Client: The target is a DUF4252 domain-containing protein from Flavobacterium.

Target sequence: MKRQFIILGILFLFLCCTKKEKIDTFPFDEFVFAGEALHSVFCIKFTKSDTVYYQRIFPEPIENSYAVINLEEKAELNKLLRETNFEKFDTVYANNVIEDEQTYLINVSNLGKRKSIYLYAREAPKKLDRFIKSLGEIKGKLHFMPTNKKVDFGDLKSILPPPLPPMPVKKVN

Starting binder: MLTVRERLEIAFAKLYKKYPKNKRLQRHLGYSLDQIANYVPEDITDEQFDRLMKWFENFIKENYAK

Backbone model:
């Protein structure tokens, strides 16, 4: 009789819902992940909103896109973000001897507190490496579409080429 | 007769050699070259070019040096 399976499934959903509410709450105000790959720089922004913003910052022209994260993907993201405990990591993990390695930046913002973690040449603790891989897998499930919306990705100075100060010569036109 | 971009390429080749271990700078030099080359007029004087290169070397020291 399928009624008992339906009742058990409803009870299981209640337990999952309770557990999901604890896990599914987005733990930060903003979470920004940025990377440099093959002369390109990108960033991705996650918030409480189900809209995920992505930007290829370099090379020009800047390309902006968005994806809508579904309930299951959002729960996966929220769990990943909570389990990583970014506050326990140093702000820099880098090996300047190794050439042509990936550069990553993690910026977490919550309740007026900010944490930045800069990563170069795979010097990150194994837990951060697993986080980056898992985040990439979640991003890979998302379907990005172009957008003209201007999104603030926060302070990316450590991964961007620094902006040039005013040049001491007159500009073209 | 060299264009402004060709003059910048020669100057930047020296910067590549001056900072051989600064891989972040070496990856970013082409980007800076493009920004500068698109900004400055072709009729830049030698004095202005020298001032530009001093300005850029100061920028490197402030943002990339050790």

Consultant: Every structure and outcome here is a computed prediction, not a laboratory measurement.

Client: The first design makes Y31→R, Y39→F and F59→L. On the target, Y31 touches F58 and P161, Y39 lies along M167, K170 and K171, and F59 covers P162 through P165. Is the binder likely to get stickier?

Consultant: No, it is predicted to be less sticky, with no reliable placement on the target. Losing aromatic surface beside the prolines may hurt, but the changes can't be separated. The starting binder remains the template, the best design so far.

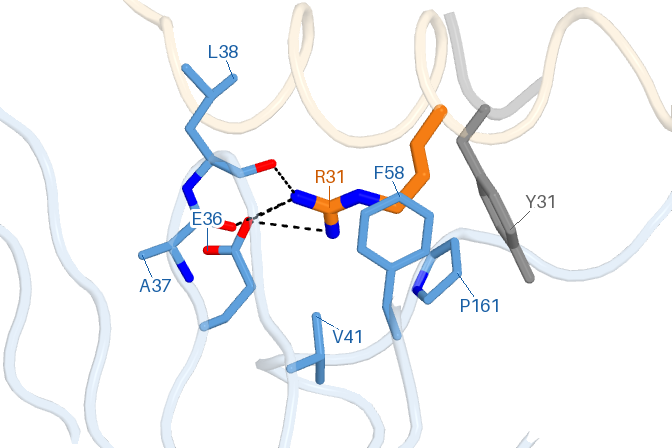
Y31→R near target E36, F58 and P161, with the old side chain gray, the new one orange and target residues blue. The close-ups each come from a single predicted structure, whose polar contacts are dashed; the text goes by what most predictions agree on, which may be fewer bonds.

Client: What's the binding outcome of H28→M, Q48→I and L52→M? H28, in the second helix, hydrogen-bonds to target E36 and touches P161. In the third helix, Q48 meets target V169 and L52 meets P168.

Consultant: A predicted improvement, making this the template. The binder shifts, with M28 against target P161, I48 against P168 and M52 against P165. Binder K23 loses its salt bridge to target E99 but gains a backbone hydrogen bond with N96. Nonpolar side chains plausibly suit the proline rings, though no single change can take the credit.

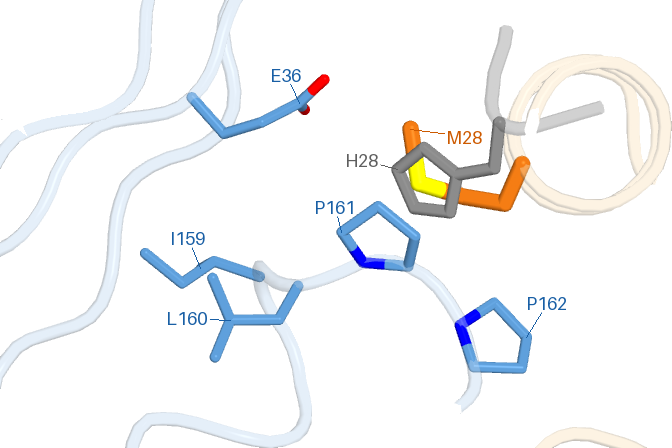
H28→M near target E36, P161 and P162.

Client: I'm deciding whether to order M28→H, which restores histidine where methionine touches target P161. Does it bind better or worse than the template?

Consultant: Much worse, by prediction, and its position becomes uncertain. This isolates residue 28: with I48 and M52 present, a flexible, nonpolar chain seems to fit beside the proline better than a polar ring. M28 stays.

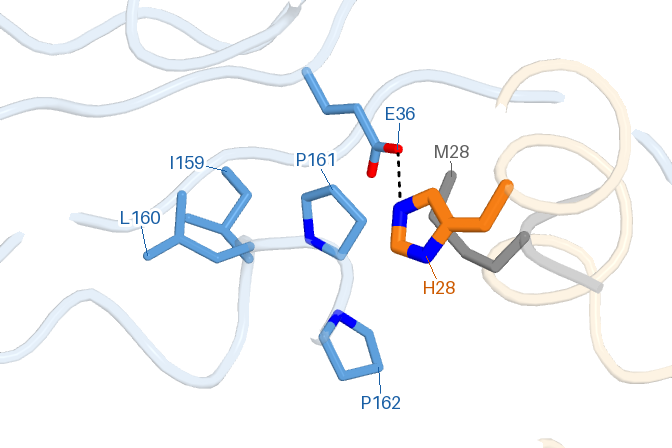
M28→H near target E36, P161 and P162.

Client: Binder K21 sits in a loop and touches target V97. Is K21→P likely to make it stickier?

Consultant: No, likely far less sticky, with no dependable bound structure. Proline restricts the backbone and may distort the loop leading into the second helix.

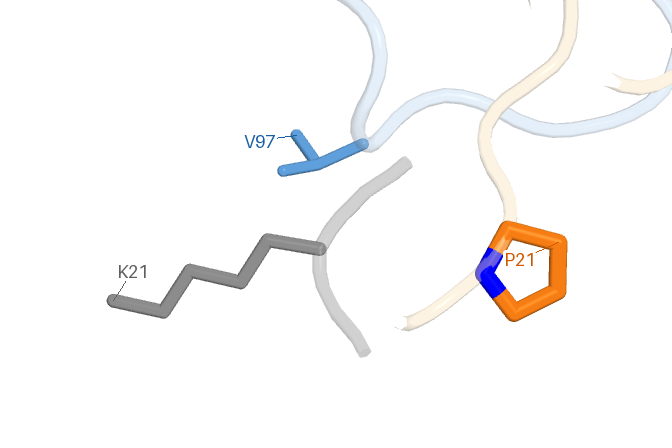
K21→P, laid onto the template's pose, beside target V97.

Client: What comes of Y31→M with D34→E? Both are in the second helix, where Y31 touches target P161 and D34 has no lasting contact.

Consultant: Predicted binding improves, and both enter the template. M31 reaches target E36, F58 and P161, while E34 also meets F58. Methionine may mold to this patch better than a rigid ring, and glutamate reaches farther than aspartate, but either could be responsible.

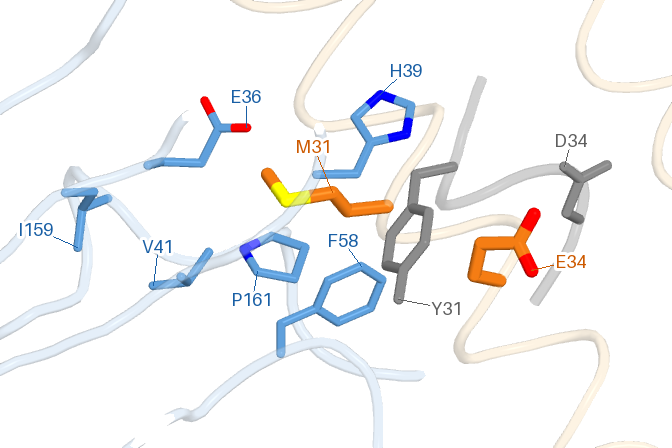
Y31→M and D34→E with target E36, F58 and P161.

Client: Would N22→H with Y64→E bind better or worse? Loop residue N22 grazes target N96, and Y64, in the third helix, rests against P162.

Consultant: Far worse in the prediction, which finds no convincing arrangement. Replacing an aromatic ring with a charge beside a proline is a plausible cause, though H22 may contribute.

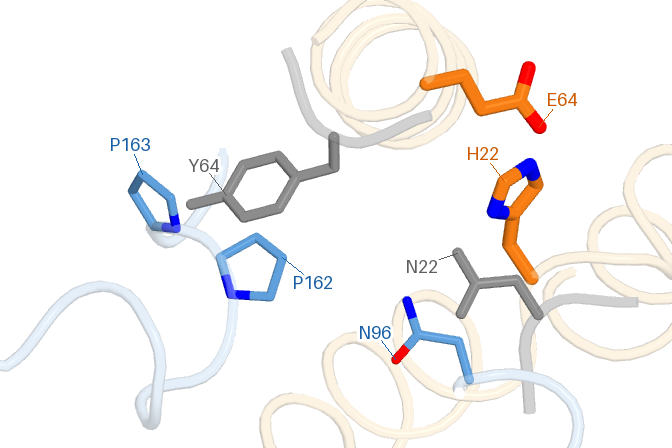
Y64→E and N22→H, laid onto the template's pose, with target N96, P162 and P163.

Client: Binder I36 touches target P165, and W55 lies against P165 and P166. Are I36→V and W55→M likely to add stickiness?

Consultant: No, a large loss is expected, and the binder has no clear placement. Both changes shrink side chains around P165. Tryptophan's broad face is a natural partner for prolines, but its share of the loss is unknown.

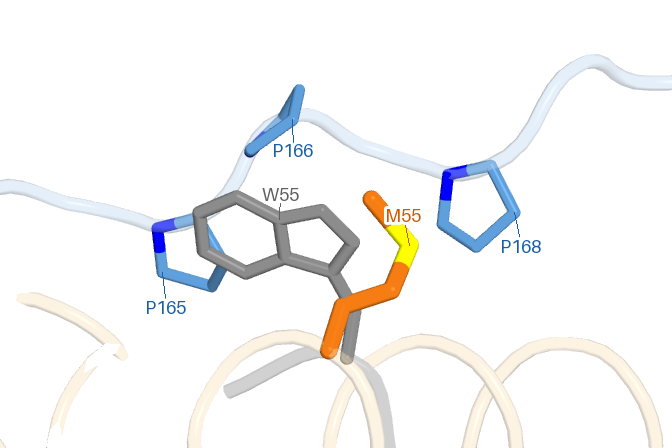
W55→M near target P165, P166 and P168.

Client: What's the outcome of Y39→R? Binder Y39, late in the second helix, touches target L164 and M167 and hydrogen-bonds to the backbone of P165.

Consultant: A predicted gain, so R39 joins the template. It keeps the L164 and M167 contacts, forms a salt bridge with target E60 and pairs backbone to backbone with K170. Binder N38 also gains a hydrogen bond to E60. Arginine probably works because its long stem preserves the packing while its charged tip reaches the acid.

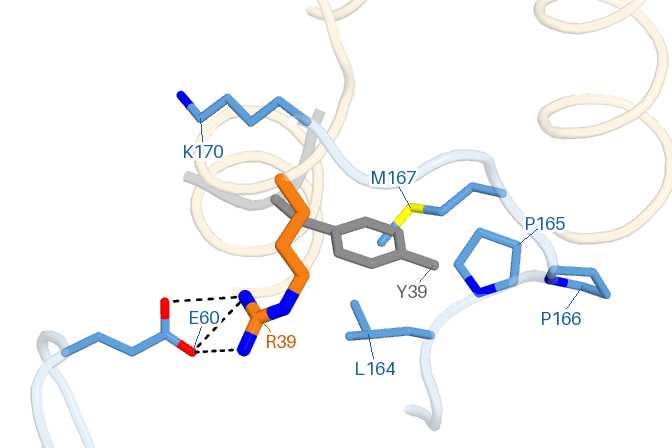
Y39→R with target E60, L164, M167 and K170.

Client: I'm considering F56→Y, in the third helix, where phenylalanine contacts target P162 and P165. Better or worse?

Consultant: Predicted binding drops sharply. Y56 keeps P165 but loses P162, and the bond from binder N38 to target E60 disappears. The added hydroxyl may be hard to accommodate in this nonpolar spot.

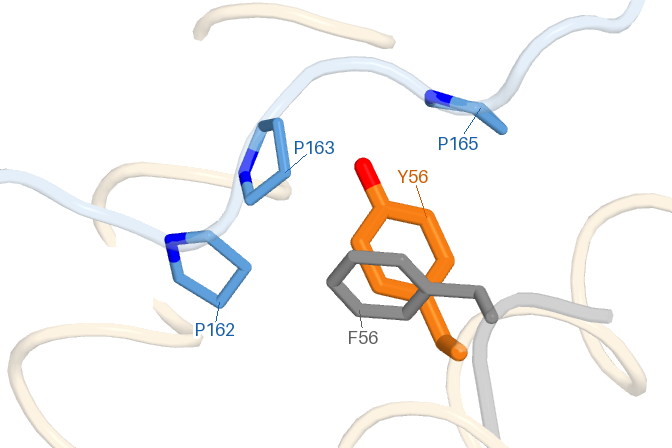
F56→Y near target P162, P163 and P165.

Client: Binder P41, in the loop after the second helix, meets target P168, V169 and K170. Is P41→Y likely to be stickier?

Consultant: No, likely much less sticky. Y41 hydrogen-bonds to the target's K170 backbone and touches K171, but gives up P168 and V169. Proline's compact ring probably fits here and shapes the loop, and a new hydrogen bond doesn't compensate.

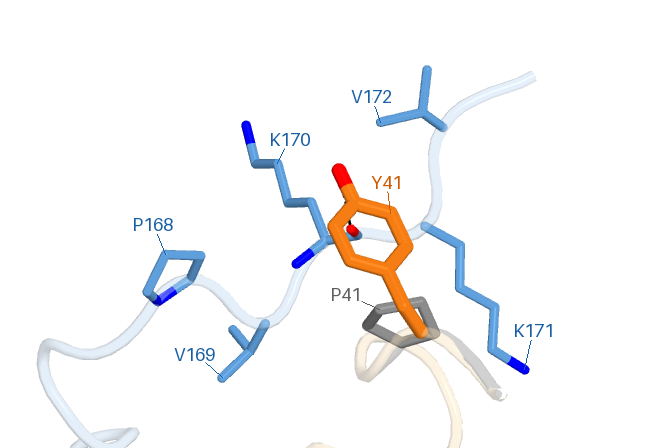
P41→Y along target P168 through V172.

Client: What results from K23→R, R27→H and M52→K? On the target, K23 runs along N96 through E99, R27 forms a salt bridge with E36 and bonds to the E101 backbone, and M52 touches P165 and M167.

Consultant: A large predicted reduction, without a trustworthy complex. Histidine lacks arginine's reach and dependable charge, while lysine brings charge into a nonpolar contact. Either could matter, as could R23.

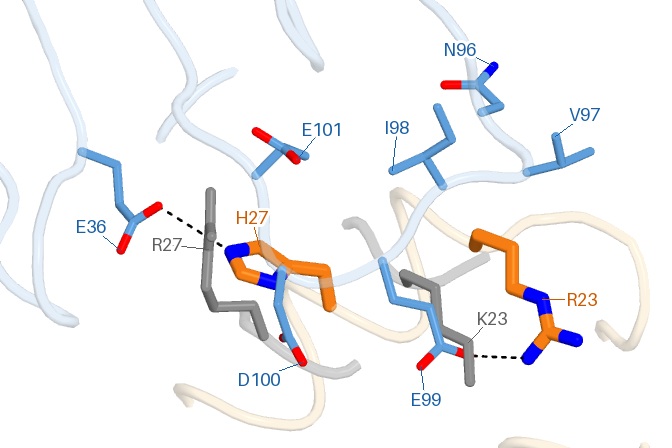
K23→R and R27→H with target E36 and N96 through E101.

Client: Should I order R24→M with V40→A? R24 forms a salt bridge with target E36, hydrogen-bonds to T103 and Y118, and touches Y120. Loop residue V40 contacts target M167.

Consultant: It is predicted to bind far worse, and where it sits is unresolved. Methionine can't reproduce arginine's polar network, which suggests a cause, though this pair alone can't assign blame.

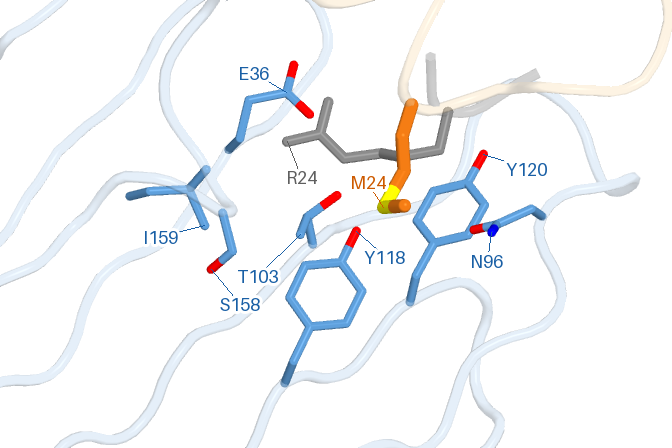
R24→M, laid onto the template's pose, near target E36, T103, Y118 and Y120.

Client: Binder F59, in the third helix, rests against target P163. Is F59→Y likely to make it stickier?

Consultant: No, likely unchanged. Y59 meets the same proline, so the ring seems to do the work while the hydroxyl is tolerated, unlike at binder position 56. The template keeps F59.

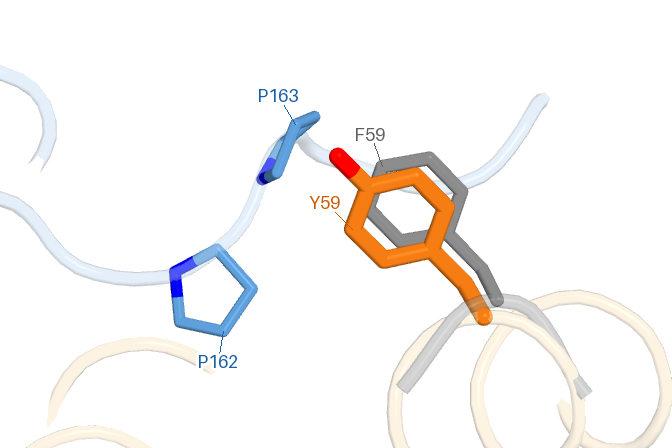
F59→Y beside target P162 and P163.

Client: What's the outcome of M31→Y, M52→L and I60→V? On the target, M31 touches E36, V41, F58 and P161, M52 touches P165 and M167, and I60 touches P162.

Consultant: A steep predicted decline, with no settled binding position. This undoes two methionines from earlier gains and trims a proline contact. That fits a preference for long, adaptable side chains without showing which change matters most.

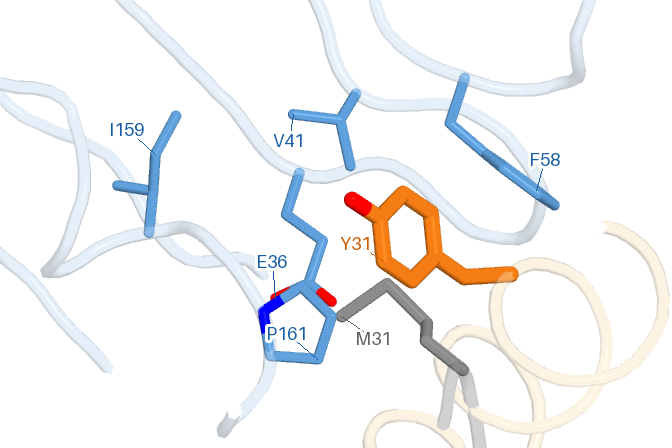
M31→Y near target E36, V41, F58 and P161.

Client: And M52→I alone, at that contact with target P165 and M167? Better or worse than the template?

Consultant: Much worse, according to the prediction. I52 touches the same residues, but binder M28 loses target P162, I36 loses P165 and N38 loses E60. Branching near the backbone may disturb the surrounding fit, so being nonpolar seems insufficient here.

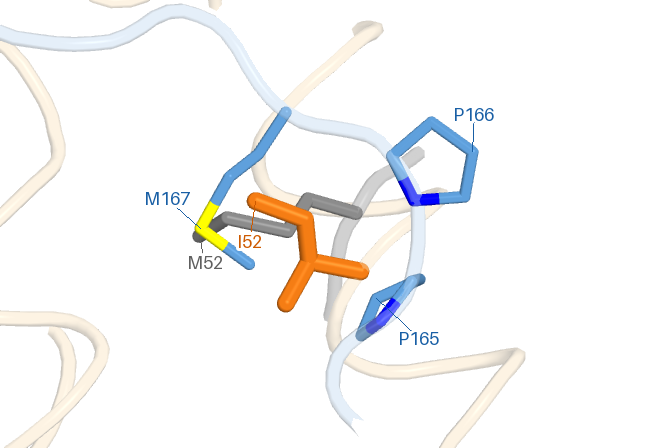
M52→I with target P165, P166 and M167.

Client: Is I44→V likely to be stickier? That binder loop residue contacts target P168.

Consultant: No, likely less sticky. V44 has no consistent contact with the target, and binder P41 loses K170. Valine is one carbon smaller and apparently falls short of the proline.

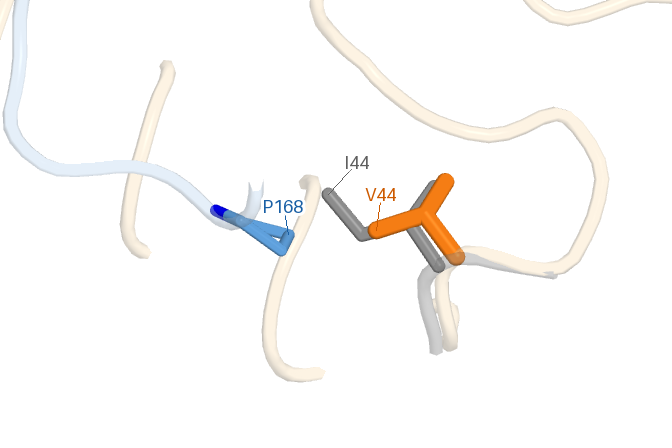
I44→V near target P168.

Client: What about A37→Y, N38→W and F59→I? Binder A37 brushes target K170, N38 hydrogen-bonds to target E60 and, through its backbone, to K170, and F59 touches P163.

Consultant: A large reduction is predicted. Neither Y37 nor W38 finds a stable contact, although I59 still meets target P163. The bulky rings seem to sacrifice hydrogen bonds without adding packing, and losing the ring at 59 may also count.

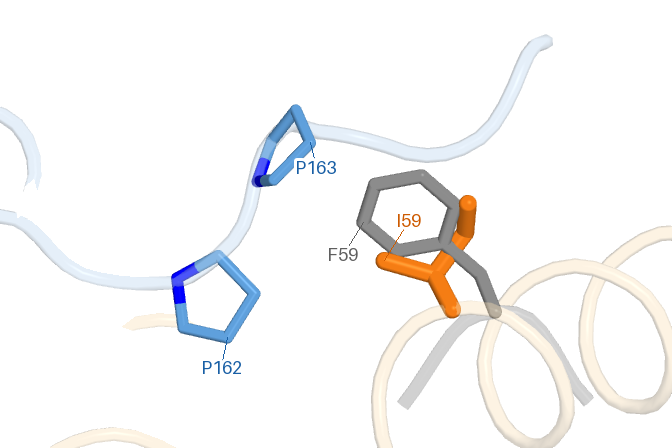
F59→I beside target P162 and P163.

Client: I'm weighing V40→A by itself, where the binder's valine touches target M167. Does it bind better or worse?

Consultant: Better; predicted binding improves, and it becomes the template. A40 only skims target M167, P168 and K170, and binder R39 loses M167, so the contacts don't explain the gain. It does point to R24→M as the harmful change in the earlier pair.

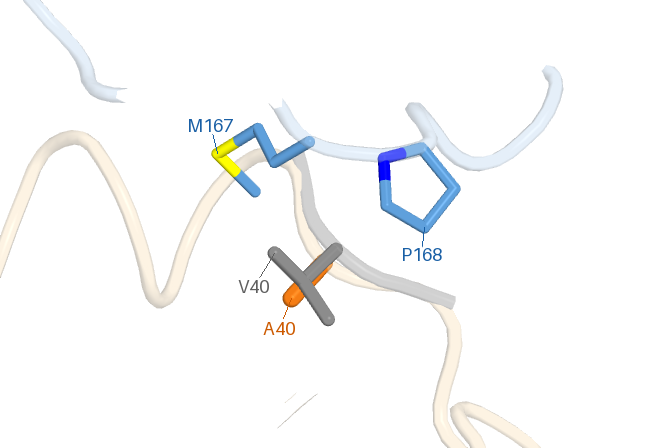
V40→A near target M167 and P168.

Client: Which design is best overall?

Consultant: That one, with a confidently modelled interface and far better predicted binding than the start. It carries H28→M, Y31→M, D34→E, Y39→R, V40→A, Q48→I and L52→M.

Final binder: MLTVRERLEIAFAKLYKKYPKNKRLQRMLGMSLEQIANRAPEDITDEIFDRMMKWFENFIKENYAK

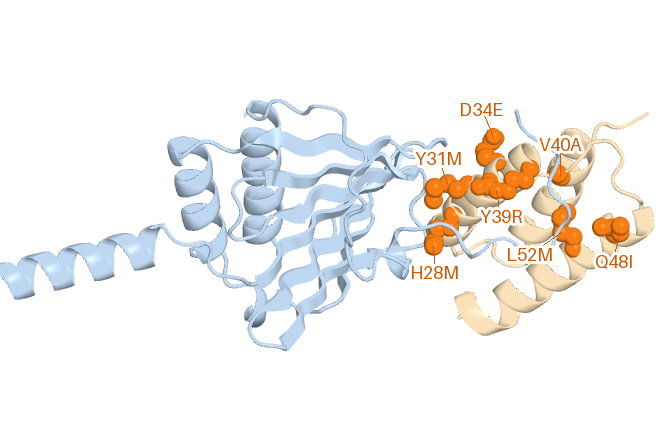
The final complex, with the target pale blue, the binder pale orange and side chains that differ from the start as orange spheres.

Client: So what does this target want from a binder?

Consultant: The predictions favor nonpolar cover along the target's proline-rich stretch from P161 to P168. Single changes support the binder's unbranched M28 and M52, compact P41, full-length I44 and hydroxyl-free F56. Position 59 takes phenylalanine or tyrosine, and position 40 prefers alanine to valine. Binder M31, I36, I48, W55, I60 and Y64 complete the surface, though their evidence comes from combined changes.

The predictions also favor arginines facing the target's acids: binder R24 and, less certainly, R27 at target E36, and R39 at target E60, supported by binder N38. They disfavor removing those charges, putting polar groups at binder positions 28 or 56, shortening or branching the side chains that reach the prolines, proline at 21 and tyrosine at 41.